# Fitting a nanobody to calsequestrin-2

How does a binder grip a surface where hydrophobic side chains lie scattered among lysines, aspartates and glutamates? Burying nonpolar surface pays, but taking water away from a charge is costly unless a polar partner replaces it. This is the problem posed by a site on human calsequestrin-2, the calcium-storage protein of heart muscle.

The target sequence is: LNFPTYDGKDRVVSLSEKNFKQVLKKYDLLCLYYHEPVSSDKVTQKQFQLKEIVLELVAQVLEHKAIGFVMVDAKKEAKLAKKLGFDEEGSLYILKGDRTIEFDGEFAADVLVEFLLDLIEDPVEIISSKLEVQAFERIEDYIKLIGFFKSEDSEYYKAFEEAAEHFQPYIKFFATFDKGVAKKLSLKMNEVDFYEPFMDEPIAIPNKPYTEEELVEFVKEHQRPTLRRLRPEEMFETWEDDLNGIHIVAFAEKSDPDGYEFLEILKQVARDNTDNPDLSILWIDPDDFPLLVAYWEKTFKIDLFRPQIGVVNVTDADSVWMEIPDDDDLPTAEELEDWIEDVLSGKIN

The starting nanobody is: QVQLQESGGGLVQAGGSLRLSCTTSGFVIDSYAFSWFRQAPGEEREFVGAISWSGRKTDYADSVKGRFTISRDNAKNTFYLQMNSLKTEDTAVYYCAKSRYRYWDDTPSDYDYWGQGTQVTVSS

All structures and binding effects here come from computation, and none is measured at the bench. Residues are numbered sequentially along each chain, with no antibody scheme. Each variant is built on the best design so far, the current lead.

## CDR3 and the helical patch

What happens when the nanobody's CDR3 takes the mutation tyrosine 103 to glutamine? The variant is predicted to bind worse, so the starting design remains the current lead. Tyr103 rests against the target's Phe20, Lys21, Leu24 and Leu84, a helical patch whose ring, branches and lysine stem offer nonpolar surface. With glutamine, no reliable binding geometry emerges. A flexible amide is probably a poor substitute for a broad ring here.

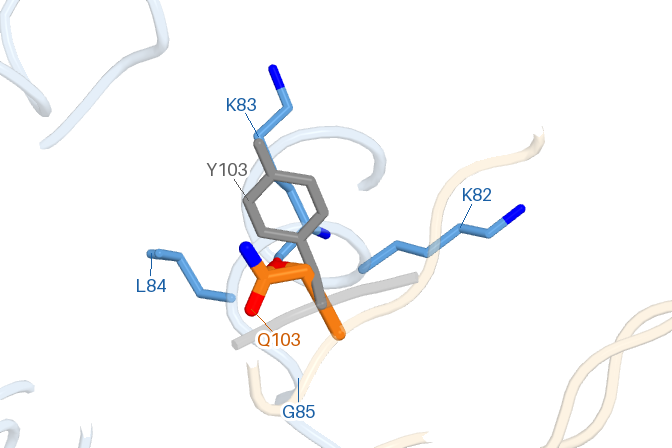
Tyrosine 103 (gray) to glutamine (orange), with the old binder overlaid on the new pose and target Lys82, Lys83, Leu84 and Gly85 in blue. Each close-up shows one of several predicted models, with close polar atoms joined by dashes; the text follows the consensus of the predictions, so the two can differ.

And tyrosine 103 to methionine? This also underperforms in silico and is set aside. Methionine is hydrophobic, yet the model cannot place this variant with confidence. Greasiness alone, it seems, does not replace a ring spread across the target's Phe20, Leu24 and Leu84.

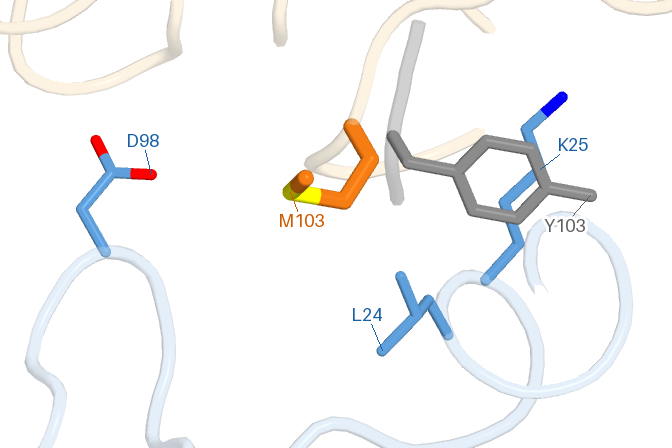
Tyrosine 103 to methionine, with the old binder overlaid on the new pose, near target Leu24, Lys25 and Asp98.

## The aromatic residues of CDR2 and CDR3

How does CDR2 respond to tryptophan 53 to phenylalanine? The mutation is expected to hurt, though with some doubt, and is not kept. Trp53 lies against the target's Thr100 and hydrogen-bonds to the backbone of its Leu84. Phenylalanine has no ring NH to donate that bond, a plausible cost, although the new pose is too uncertain to confirm it.

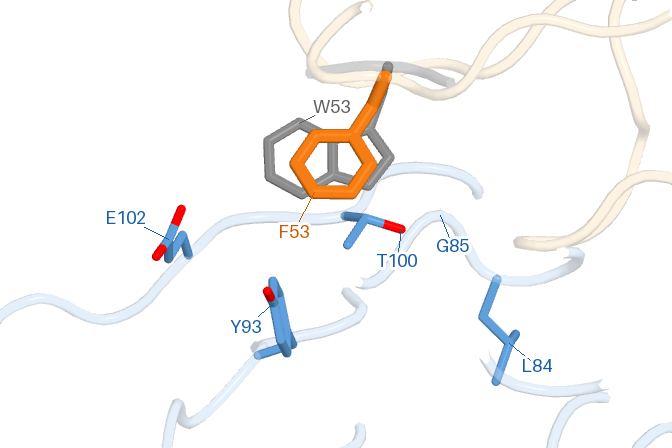
Tryptophan 53 to phenylalanine, among target Leu84, Gly85, Tyr93, Thr100 and Glu102.

Back in CDR3, what about tyrosine 103 to tryptophan? This variant is predicted to bind better and becomes the current lead. The indole keeps tyrosine's partners and also reaches the target's Lys25, suggesting that a wider flat face covers the patch more fully. Elsewhere, the binder's Ser31 gains contact with target Asp98, and its Arg102 hydrogen-bonds to target Thr100.

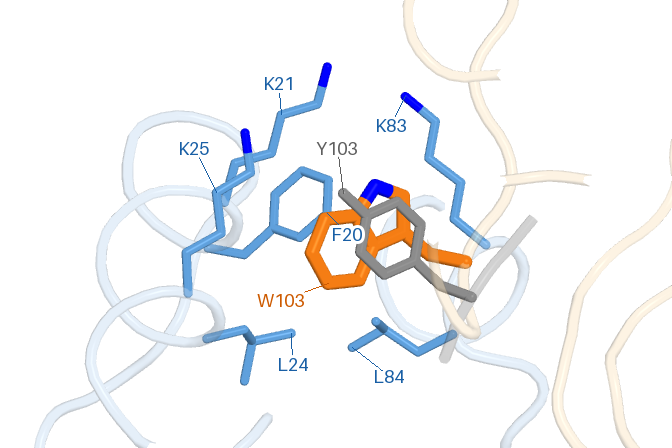
Tyrosine 103 to tryptophan, beside target Phe20, Lys21, Leu24, Lys25, Lys83 and Leu84.

What if CDR2 takes serine 52 to leucine together with tryptophan 53 to tyrosine? The calculation strongly disfavors the pair, and both are dropped. In the current lead, Ser52 only grazes the target's Gly85, while Trp53 bonds to the Leu84 backbone and leans on Tyr93, Thr100 and Glu102. The variant has no dependable pose. Leucine may crowd the loop, or tyrosine may misplace the hydrogen bond, but their effects cannot be separated.

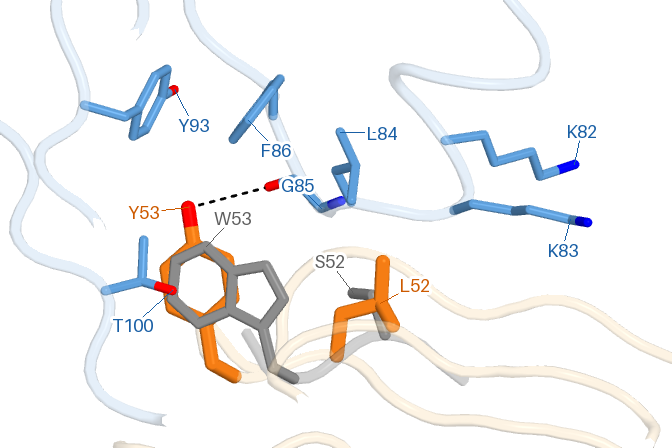
Serine 52 to leucine and tryptophan 53 to tyrosine, with target Lys82 through Phe86, Tyr93 and Thr100.

## The binder's acidic residues and CDR1

What follows from aspartate 59 to glutamate in CDR2, plus aspartate 110 to glutamine in CDR3? Binding is predicted to be far worse, so the current lead stands. Glu59 preserves the salt bridge to target Lys82, though without aspartate's close packing. Gln110 gives up the bridge to target Lys21 and finds no steady partner, and the binder's Trp103 also loses touch with that lysine. Removing the charge is a reasonable suspect, but neither mutation is tested alone.

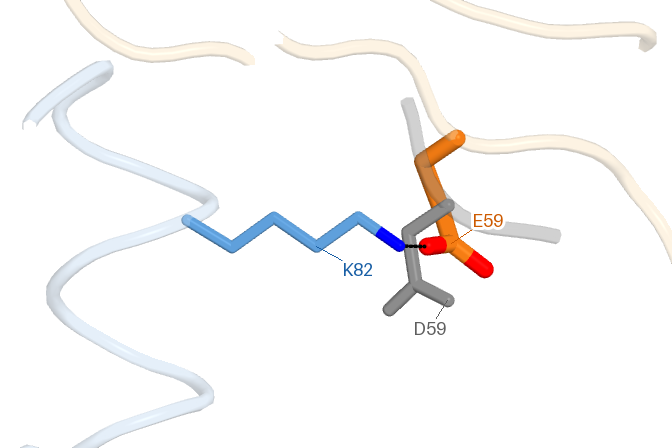
Aspartate 59 to glutamate, beside target Lys82.

How does serine 31 to tryptophan in CDR1 fare alongside aspartate 110 to glutamate? The variant outperforms the current lead in silico, and both mutations carry forward. Where Ser31 meets only the target's Asp98, Trp31 spreads over Asp98, Arg99, Glu165 and His166 and hydrogen-bonds to the histidine. Glu110 merely brushes target Lys21 in this model, in place of aspartate's salt bridge. The broader CDR1 footprint is a tempting explanation, but the credit belongs to the pair.

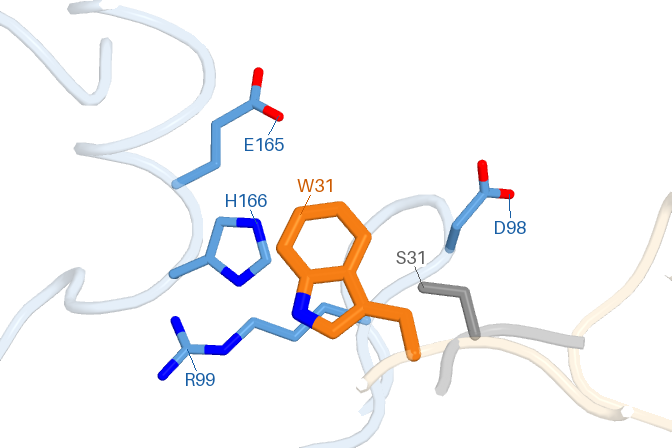
Serine 31 to tryptophan, with target Asp98, Arg99, Glu165 and His166.

What of phenylalanine 27 to tryptophan, also in CDR1, combined with glutamate 110 to aspartate? Together they are expected to hurt badly, and neither stays. Phe27 bonds to target Glu213 through its backbone, which a larger ring would not obviously strengthen, and Glu110 has only its glancing contact with target Lys21. The variant's placement is uncertain, and the old contacts do not explain so large a loss.

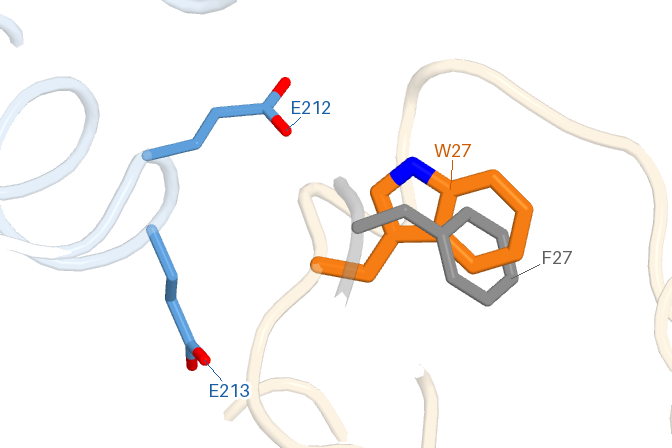
Phenylalanine 27 to tryptophan, near target Glu212 and Glu213.

And if glutamate 110 to aspartate comes instead with aspartate 105 to serine, both in CDR3? This combination is predicted to be very harmful and is discarded. Asp105 forms a salt bridge with target Lys21, which neutral serine cannot reproduce, and no trustworthy pose results. Since earlier leads carry Asp110, suspicion falls on the serine, though this remains an inference.

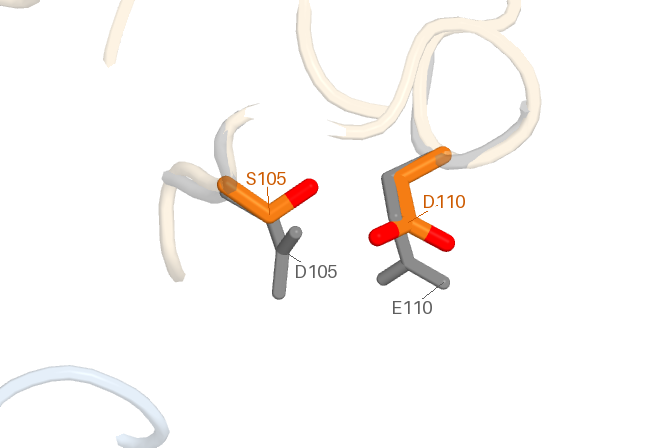
Aspartate 105 to serine and glutamate 110 to aspartate, with the old binder overlaid on the new pose.

## CDR2 and the target's Lys82 to Asp87 stretch

What does lysine 57 to histidine do in CDR2? It is predicted to be harmless but no real help, so it is not adopted. Lys57 runs along the target's Lys82, Gly85 and Asp87. Histidine stays against the first two and hydrogen-bonds to Asp87 and the Phe86 backbone. Meanwhile, among other shifts, the binder's Arg56 loses its salt bridge to target Glu102, so gains and losses may cancel.

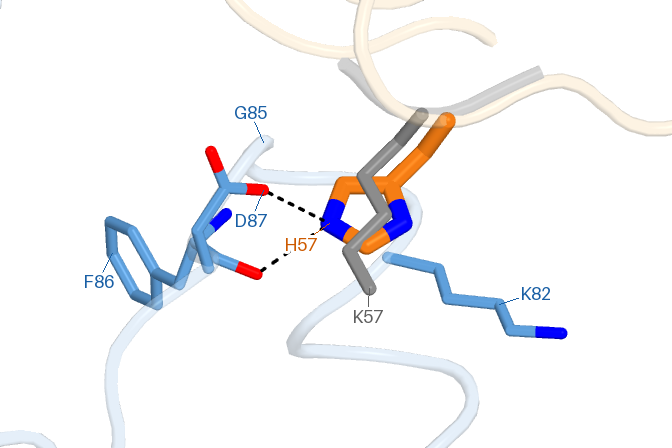
Lysine 57 to histidine, with target Lys82, Gly85, Phe86 and Asp87.

How about lysine 57 to threonine? The calculation favors it, and this variant becomes the current lead. Thr57 nestles against target Lys82 and hydrogen-bonds to its backbone, while the binder's Trp53 gains contact with target Gly85. The advantage comes even though the binder's Asp59 loses its bridge to Lys82. Because histidine also largely removes the positive charge, threonine's compact shape and hydrogen bond seem likelier reasons than neutrality alone.

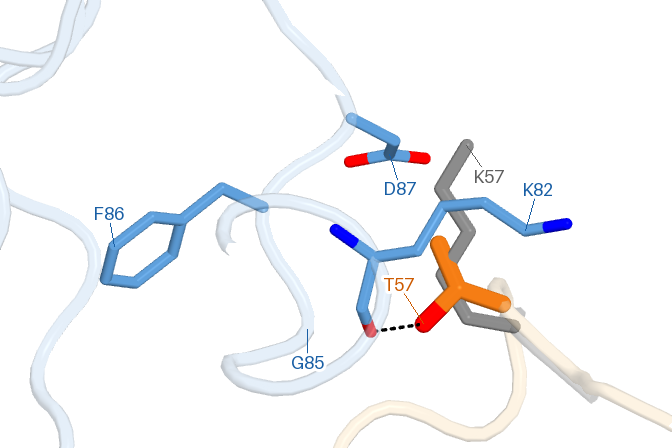
Lysine 57 to threonine, with target Lys82, Gly85, Phe86 and Asp87.

## The contact faces of CDR1 and CDR3

Where does aspartate 30 to glutamine in CDR1 leave the design? Predicted binding is about the same, and Asp30 stays. A salt bridge to target Lys220 gives way to a hydrogen bond with His166, and the binder's Val28 lifts off the helix bearing target Glu212, Glu213 and Val216. That particular bridge appears replaceable.

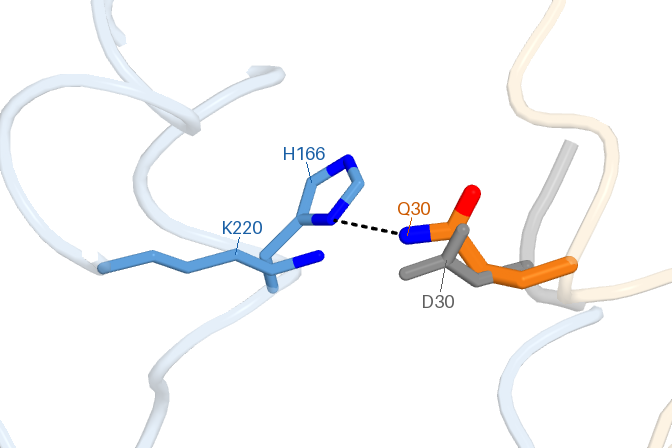
Aspartate 30 to glutamine, with target His166 and Lys220.

Next door, what comes of tryptophan 31 to arginine? The variant performs about equally in silico, leaving the current lead in place. Arginine keeps contact with the target's Asp98 and Arg99, lets go of Glu165 and His166, and forms a salt bridge with Asp98. Charge pairing may make up for the smaller footprint.

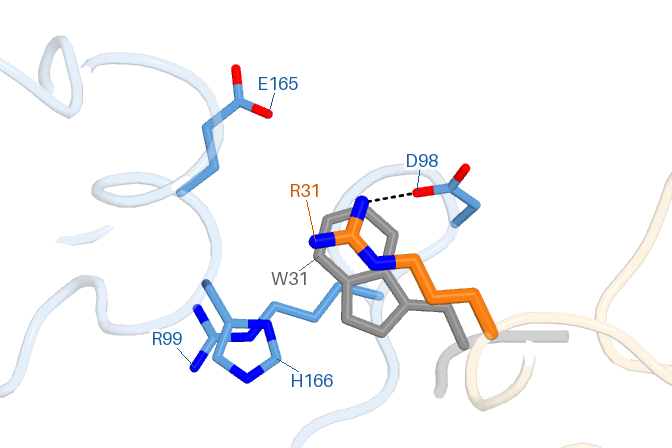
Tryptophan 31 to arginine, among target Asp98, Arg99, Glu165 and His166.

In CDR3, what is the effect of tryptophan 103 to leucine? The variant is predicted to bind far worse, and tryptophan is retained. Trp103 spans the target's Phe20, Lys21, Leu24, Lys25, Lys83 and Leu84, whereas the leucine variant settles into no convincing arrangement. As with methionine, a smaller nonaromatic side chain probably cannot cover this patch.

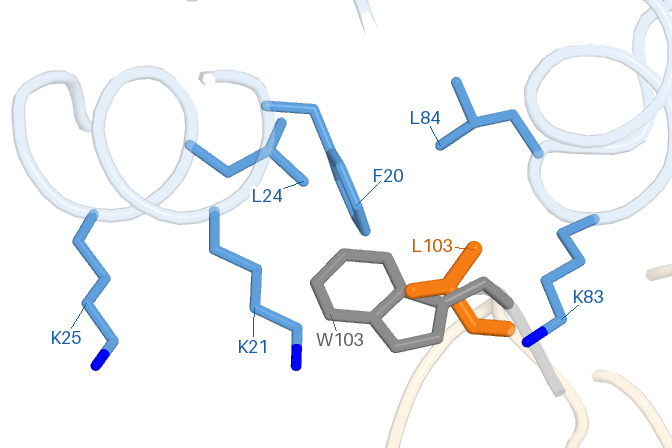
Tryptophan 103 to leucine, beside target Phe20, Lys21, Leu24, Lys25, Lys83 and Leu84.

## The interface as a whole

The best design of the series carries serine 31 to tryptophan, lysine 57 to threonine, tyrosine 103 to tryptophan and aspartate 110 to glutamate. It has a confidently modelled interface and is predicted to bind far better than the start.

Its sequence is: QVQLQESGGGLVQAGGSLRLSCTTSGFVIDWYAFSWFRQAPGEEREFVGAISWSGRTTDYADSVKGRFTISRDNAKNTFYLQMNSLKTEDTAVYYCAKSRYRWWDDTPSEYDYWGQGTQVTVSS

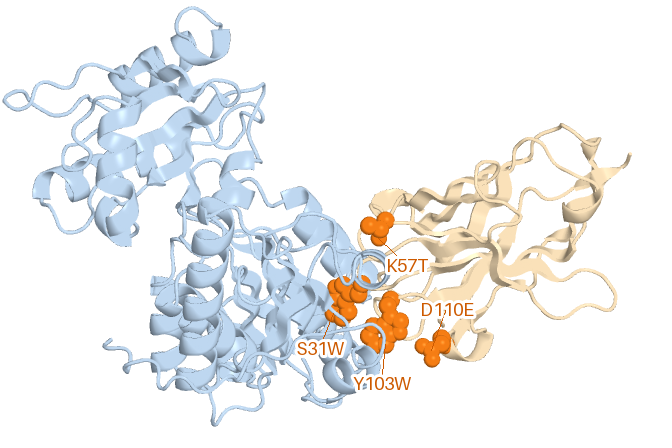
The final complex, with the target pale blue, the binder pale orange and the side chains that differ from the start as orange spheres.

So what does this target want? The predictions favor a large aromatic at binder position 103, with tryptophan ahead of tyrosine, and probably tryptophan at 53, where the indole both packs and donates a hydrogen bond. They favor compact, polar threonine at 57. CDR1 allows more choice, accepting tryptophan or arginine at 31 and aspartate or glutamine at 30. Acidic residues at 105 and 110, both bridging to target Lys21 in the final model, look worth keeping, although that evidence comes from paired mutations.

The predictions argue against glutamine, methionine or leucine at 103 and, more tentatively, against smaller rings at 53 or extra bulk at 27 and 52. Overall, they favor broad rings laid across the target's nonpolar surfaces, with polar partners for the charges and backbone around them.